The starting design was an 89-residue minibinder set against an aspartate kinase sequence from Calditrichota, possibly a single domain of the enzyme.

Target: MIKIGGLVDQTNLTMYAITSLKDRPGAAAEVLNLFAREHINLEYITEGCCQQNYASLVFCVNSEFSQKVDTIIRENIEEHANHIRKREYVCILGIYGPHFREKPAIAAHFCSVLGRAGINILGLSSSISTISAIIDIREREKALNALMQVFKLP

Starting design: SGRRIEFELDEDWSEEEKAEVMAEALEQMEAMVRDLSEEDRERLREFFEENREFFEKVRERGEVEFNEEDIERFKELFREFKERIEELF

Predicted structure:
Amino acid sequence: MIKIGGLVDQTNLTMYAITSLKDRPGAAAEVLNLFAREHINLEYITEGCCQQNYASLVFCVNSEFSQKVDTIIRENIEEHANHIRKREYVCILGIYGPHFREKPAIAAHFCSVLGRAGINILGLSSSISTISAIIDIREREKALNALMQVFKLP
Amino acid sequence: SGRRIEFELDEDWSEEEKAEVMAEALEQMEAMVRDLSEEDRERLREFFEENREFFEKVRERGEVEFNEEDIERFKELFREFKERIEELF
Repeated sequence: MIKIGGLVDQTNLTMYAITSLKDRPGAAAEVLNLFAREHINLEYITEGCCQQNYASLVFCVNSEFSQKVDTIIRENIEEHANHIRKREYVCILGIYGPHFREKPAIAAHFCSVLGRAGINILGLSSSISTISAIIDIREREKALNALMQVFKLP
Repeated sequence: SGRRIEFELDEDWSEEEKAEVMAEALEQMEAMVRDLSEEDRERLREFFEENREFFEKVRERGEVEFNEEDIERFKELFREFKERIEELF
């Protein structure tokens, strides 16, 4: 049992994965700036490791903005990227607590719990005190039940 | 709603550990507010303005020493925040 200080549960999300953005410095930042100019709040989850002058970017938006995001991608990004994926009906589940940054085992436990429950992790993010995953919305209740068997609120 | 947050403190945690969790909880509260409409954000404006100095202290993640009164105040503010959010829906 691992004690945590909180839980985050975000629904009504659409996930986008943009891979192999065409080569130039700051390509990911340019994509993010497009959405910022349109006042679209992003849940930035992961950036792919690309050492050959291209980048991969995975993010979520509230689904109410998905049509606008689709338009922006089609008009500005599509010809500069090899692969763009959209996945509707996802959610983000996260936990937070003290010293997560200094406890790499927390991330391993988090991923193991979801894996043993048969839940595919579509994206993973961590910060100083938080770890979270993008999963299919249909798996949300199962994921919550599994996580709460290992991670306990006081 | 599209975002839900939970927050609890373990009595066995040090004040520094509690401050870390409180700072994260505050970040989650602020993220939830950013997801709200302009009208709904305005209804929460007074809540954040009345407690601005205290929330700045919380954001510093325990670089400023917290005492038990500060911790209890944050717990009460979190409960009040949750109530105000529930009233919007």

All structures and binding effects described here are predictions from computation, not measurements.

The binder's first strand paired with a target strand, with backbone hydrogen bonds from binder Gly2, Arg4, Glu6 and Glu8 to target Thr11, Asp9, Leu7 and Gly5, respectively. In the following loop, binder Trp13 lay against target Lys3, Ile4, Gly5 and Pro98. The first helix then ran across target Tyr96 through His99, Ser129 and Thr130. This design was the initial baseline, the best design so far, on which each mutant was built and against which it was compared.

E17R, in the first helix, was predicted to destabilize the complex. Like the glutamate, the arginine packed on target Pro98 and His99 and hydrogen-bonded to His99, but it brought a positive charge near target Lys103. Repulsion there may have contributed, and the baseline kept Glu17.

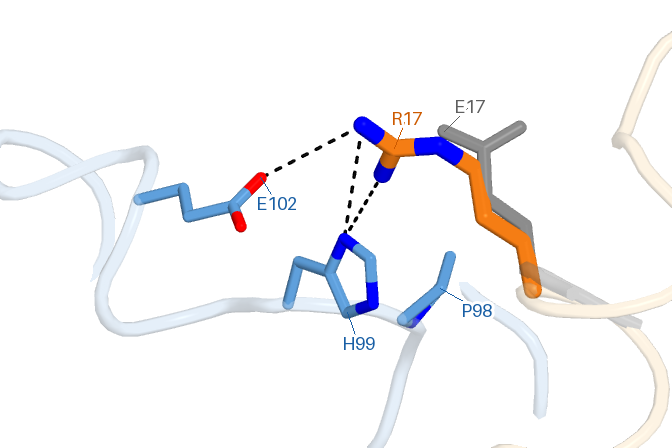
E17R beside target Pro98, His99 and Glu102, with the old side chain in gray, the new one in orange and target residues in blue. In every panel, a dashed line is a polar contact in that particular model; only those that persist from model to model count as bonds in the text.

The mutant D10E/A25V/D35P was predicted to destabilize the complex severely and was discarded. Binder Glu10 preserved the salt bridge to target Lys3, and Val25 still packed on target Tyr96. However, Pro35 lost the aspartate's hydrogen bond to target Asn41, and binder Trp13 lost contact with target Lys3. Proline lacks the amide hydrogen a helix needs, making it a plausible culprit, though the substitutions were not separated.

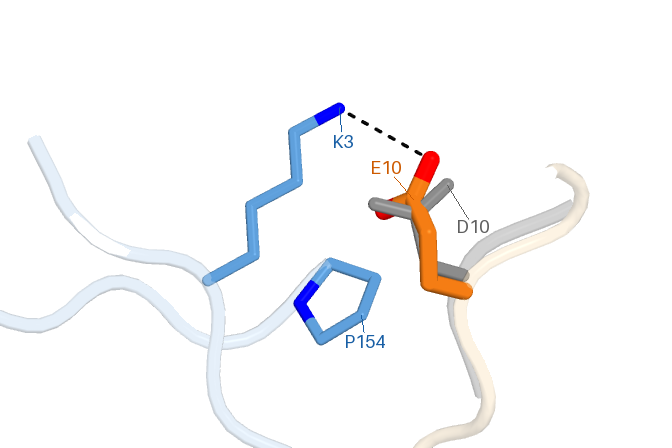
D10E with target Lys3 and Pro154.

R3H/I5D/D35S left predicted stability essentially unchanged. The binder shifted, losing its backbone bonds to target Leu7, Asp9 and Thr11, and His3 replaced neither the arginine's salt bridge to target Glu43 nor its packing on Gln10. Binder Asp5 made no lasting contact. New interactions may have compensated, including a backbone hydrogen bond between binder Ser35 and target Asn12 and a salt bridge between binder Asp12 and target Lys3. The baseline stayed as it was.

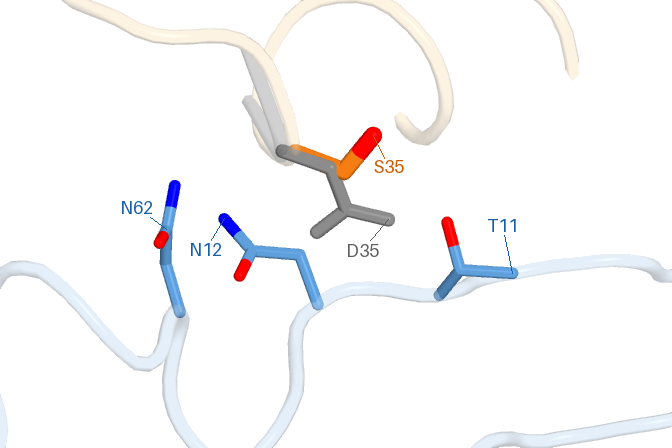
D35S with target Thr11, Asn12 and Asn62, the old binder superimposed on the new pose.

R3Y/E6R/E8G, all in the first strand, was predicted to stabilize the complex and became the baseline. Binder Tyr3 gave up the salt bridge to target Glu43 but packed on Val8 as well as Gln10. Binder Arg6 kept the glutamate's contacts and also reached target Leu153, while Gly8 maintained the backbone bond to target Gly5 without packing on Pro154. Broader nonpolar contact and the removal of acidic side chains may both have helped, but no substitution can be credited individually.

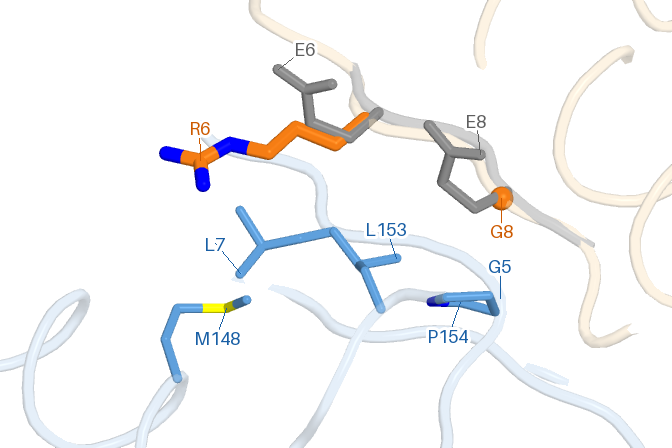
E6R and E8G with target Gly5, Leu7, Met148, Leu153 and Pro154.

D35E had no appreciable effect on predicted stability and was not kept. In this baseline, binder Asp35 lay near the like-charged target Glu43. The longer glutamate packed against that residue, adding contact without relieving the charge mismatch.

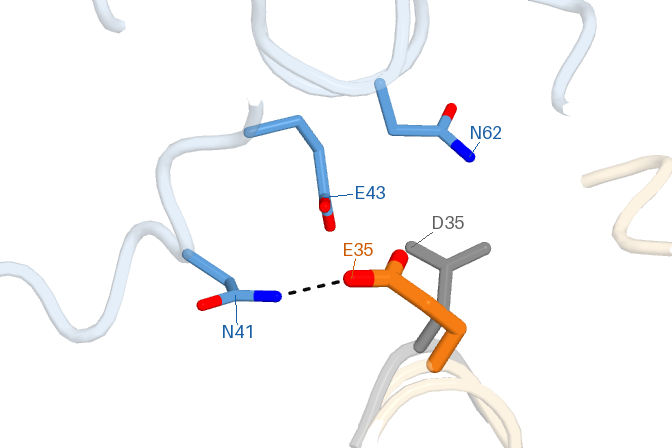
D35E with target Asn41, Glu43 and Asn62.

For F7M, the prediction was also neutral. Binder Phe7 only grazed target Gly5, Gly6 and Tyr96. Methionine did likewise and brushed Leu153 too, while binder Ile5 came to pack on target Val8. Either hydrophobic side chain seemed adequate at this marginal contact, and Phe7 remained.

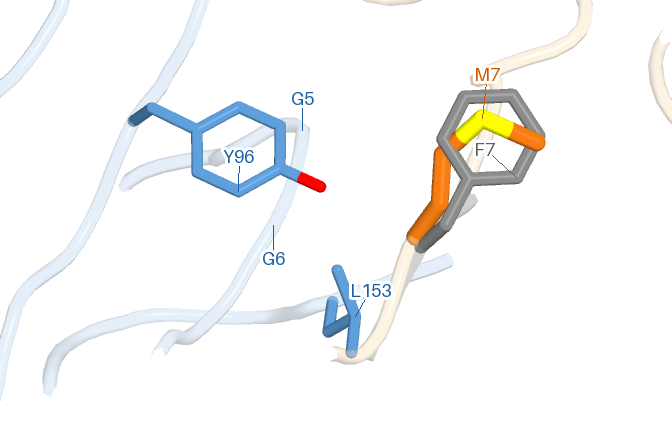
F7M with target Gly5, Gly6, Tyr96 and Leu153.

R4N/E20L/D35Q was predicted neither to stabilize nor to destabilize the complex, and the baseline stood. Binder Asn4 kept the backbone bond to target Asp9, shedding both the salt bridge to it and the like-charge encounter with target Arg140. Leu20 lost the glutamate's contacts with target Pro98, His99 and Ser129. In exchange, binder Gln35 hydrogen-bonded to target Glu43, and binder Glu24 to Ser129. These gains and losses may have cancelled.

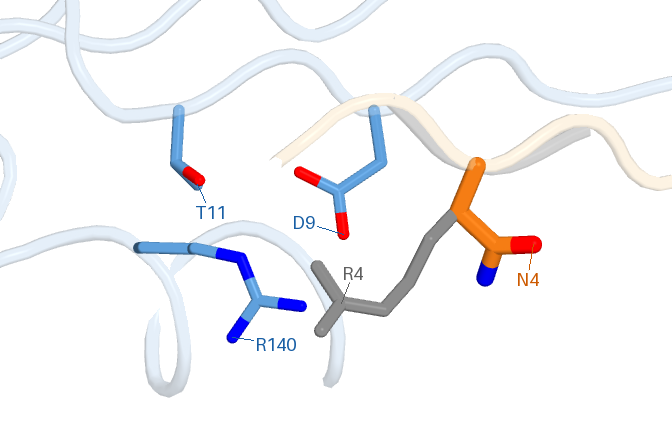
R4N with target Asp9, Thr11 and Arg140.

Destabilization was predicted for R6K/F7M/L9A, which was dropped. Binder Lys6 reproduced the arginine's contacts with target Leu7, Tyr96 and Leu153, and Ala9, like the leucine, only skimmed target Pro154. Because F7M alone had been neutral, suspicion fell on R6K, L9A or the combination, but the contacts offered no explanation.

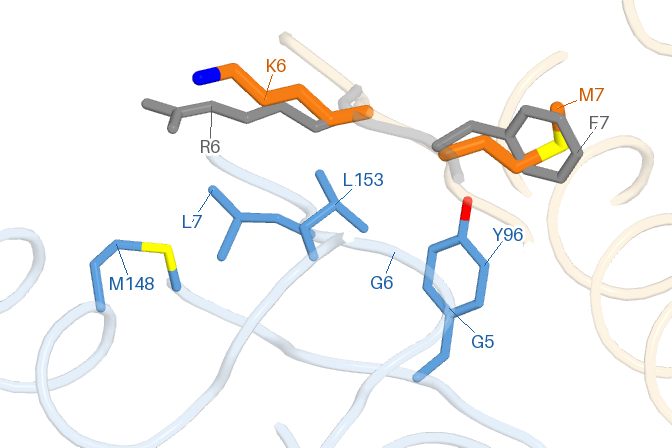
R6K and F7M with target Gly5, Gly6, Leu7, Tyr96, Met148 and Leu153.

The single substitution E17N was predicted to destabilize the complex greatly. Binder Glu17 had packed on target Pro98 and hydrogen-bonded to His99; with the shorter, uncharged asparagine, the binder could not be placed reliably at all. Taken with E17R, this suggested that the position benefits from both glutamate's reach and its negative charge. Glu17 was retained.

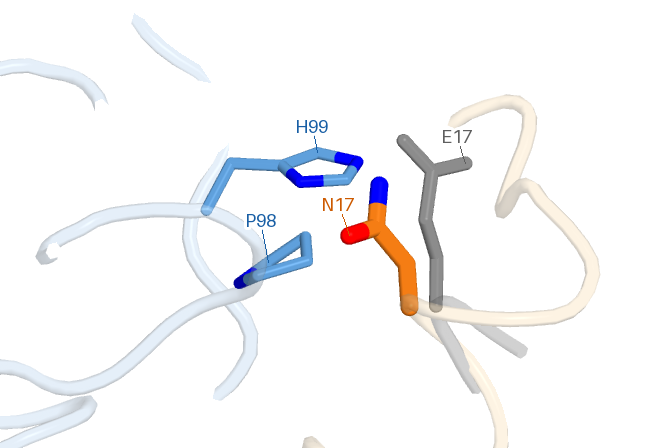
E17N with target Pro98 and His99, the mutant superimposed on the baseline pose.

With G2S/D10E/Q28E, predicted stability hardly moved, and neither did the baseline. Binder Ser2 kept the strand pairing with target Thr11 and packed against it. Glu10 switched the loop's salt bridge from target Lys3 to Lys152, and Glu28 rested on target Val8 as glutamine had. Binder Glu24 now packed on target Thr130 instead of hydrogen-bonding to it. The tolerance of D10E here hinted that it had not been the main liability in D10E/A25V/D35P.

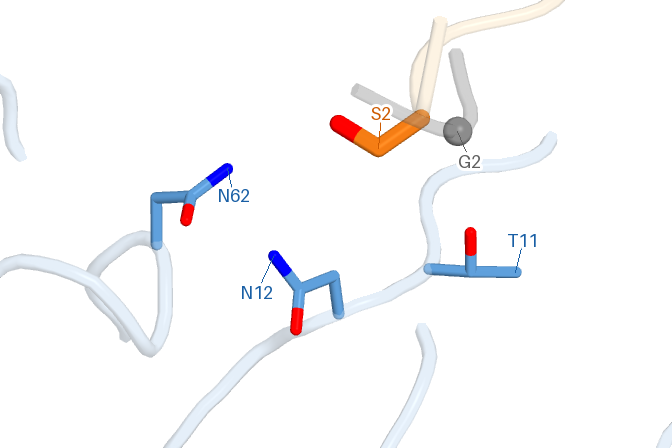
G2S with target Thr11, Asn12 and Asn62.

R6V/E17S/E24F brought a large predicted destabilization and was set aside. Binder Val6 kept its backbone bonds and touched target Leu153 but no longer packed on Leu7. Ser17 still hydrogen-bonded to target His99, though without packing on it. Phe24 lay on target Tyr96 and Thr130 but could not replace the glutamate's hydrogen bond to Thr130, and binder Ala25 lost contact with Tyr96. The result fitted a preference for glutamate at position 17, although any of the substitutions could have contributed.

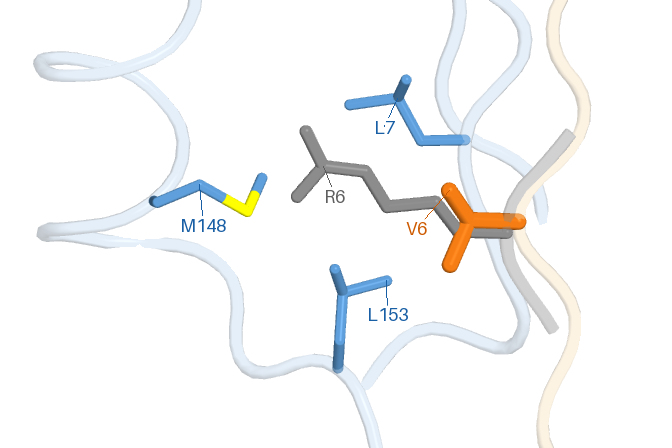
R6V with target Leu7, Met148 and Leu153.

W13L was predicted to destabilize the complex sharply. The tryptophan's broad ring had covered target Lys3, Ile4, Gly5 and Pro98, whereas leucine scarcely reached Pro98. Glycine leaves the target backbone exposed, and a large, flat side chain probably suits such a surface better than a small, branched one. Trp13 stayed.

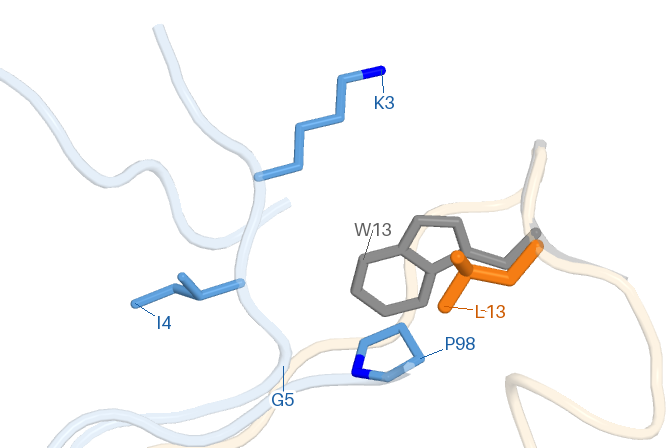
W13L with target Lys3, Ile4, Gly5 and Pro98.

R61G made no real difference to predicted stability and was not adopted. Binder Arg61, in a loop, had only glancing contact with target Ser129, so removing its side chain apparently cost the interface little.

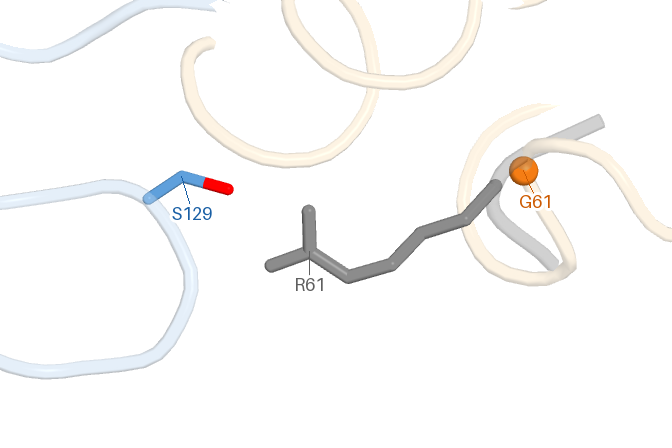
R61G with target Ser129.

Predicted stability was similarly indifferent to R4K. The lysine preserved the backbone bond to target Asp9 and remained near the positive Arg140, but lost the salt bridge to Asp9. As with the Asn4 mutant, this suggested that the salt bridge was dispensable. The baseline kept Arg4.

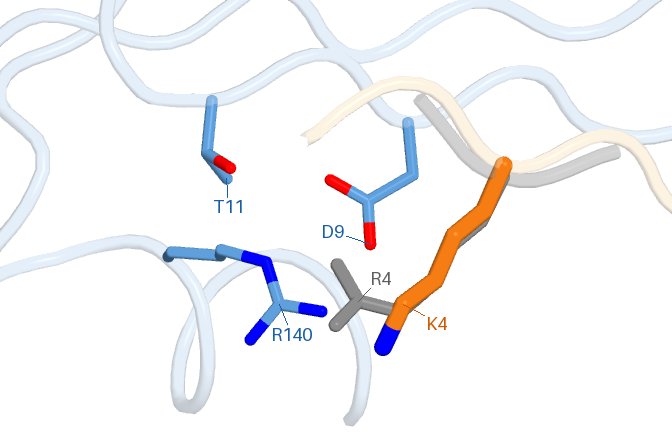
R4K with target Asp9, Thr11 and Arg140.

L9M/V21P/A25Y was predicted to be strongly destabilizing and was rejected. No trustworthy pose emerged, so the new contacts were unknown. In the baseline, binder Leu9 was peripheral, but Val21 nestled against target Gly5, Tyr96, Gly97 and Pro98, and Ala25 against Tyr96. Proline may have distorted the helix, or tyrosine may have been too bulky for the space.

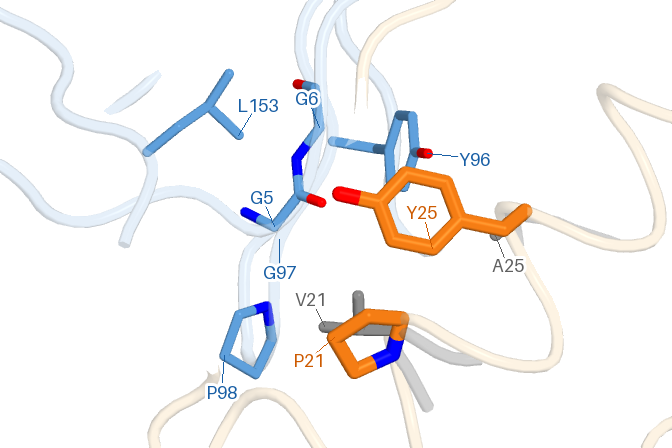
V21P and A25Y with target Gly5, Gly6, Tyr96, Gly97, Pro98 and Leu153, the mutant superimposed on the baseline pose.

A25T was predicted to stabilize the complex, and this mutant became the baseline. Where alanine had simply packed on target Tyr96, threonine hydrogen-bonded to it. Binder Gln28 also gained contact with Tyr96, while binder Arg6 lost its backbone bond to that residue and lay near target Arg140. Binder Glu24 took over from Glu20 in bonding to target Ser129. A compact side chain bearing a hydroxyl appeared to suit the tyrosine, offering a polar partner with little added bulk.

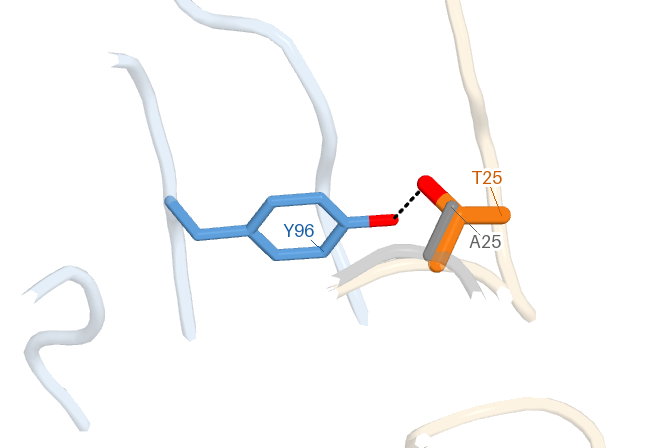
A25T with target Tyr96.

A steep predicted loss of stability followed R6Y/L9A/E17N, and the baseline was unchanged. Binder Arg6 had lain on target Leu7, Leu9 near Pro154, and Glu17 on Pro98 and His99, but the mutant had no dependable pose. E17N alone had done the same to the previous baseline and could have sufficed here, so little could be inferred about Tyr6 or Ala9.

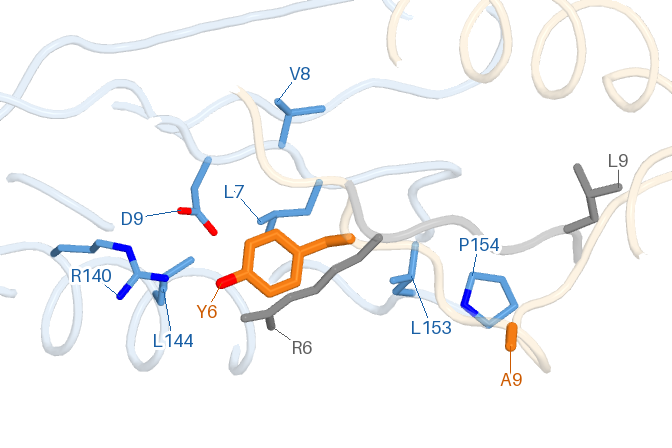
R6Y and L9A with target Leu7, Val8, Asp9, Arg140, Leu144, Leu153 and Pro154, the mutant superimposed on the baseline pose.

E16R/K18R/K82Q was neutral for predicted stability and was not carried forward. None of these helical binder positions contacted the target consistently, before or after substitution. The mutant tolerated a charge reversal at position 16, right beside the sensitive Glu17, presumably because that side chain lay outside the interface.

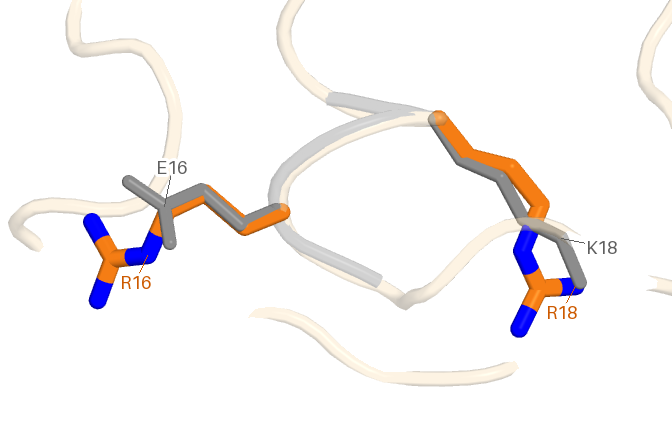
E16R and K18R, with no target residue close enough to be drawn.

The best design overall carried R3Y/E6R/E8G/A25T. It was predicted to form a far more stable complex than the starting design, with a confidently modelled interface.

Final design: SGYRIRFGLDEDWSEEEKAEVMAETLEQMEAMVRDLSEEDRERLREFFEENREFFEKVRERGEVEFNEEDIERFKELFREFKERIEELF

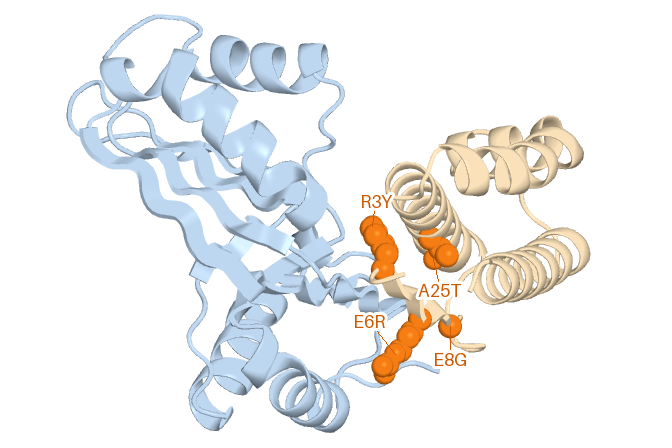
The final complex, with the target in pale blue, the binder in pale orange and side chains that differ from the start as orange spheres.

Against this target, the predictions favored a binder strand paired along target Gly5 to Thr11, followed by a loop and helix covering the region around Pro98. The clearest preferences were a large aromatic at binder position 13, over target Lys3, Ile4, Gly5 and Pro98, and a glutamate at 17, against His99. Position 25 favored a small hydrogen-bonding side chain, threonine, facing target Tyr96. On the strand, Tyr3 over target Val8 and Gln10, Arg6 over Leu7, and Gly8 were favored as a set. Binder Val21, against target Gly97 and Pro98, and Glu24, bonded to Ser129 and Thr130, completed the helical face, though neither was tested alone.

The predictions allowed more freedom at binder positions 4, 7, 35 and 61. They argued against shrinking Trp13 to leucine and against shortening or reversing the charge of Glu17. Less directly, since the evidence came from combined substitutions, they discouraged proline in the first helix and a bulky residue at position 25.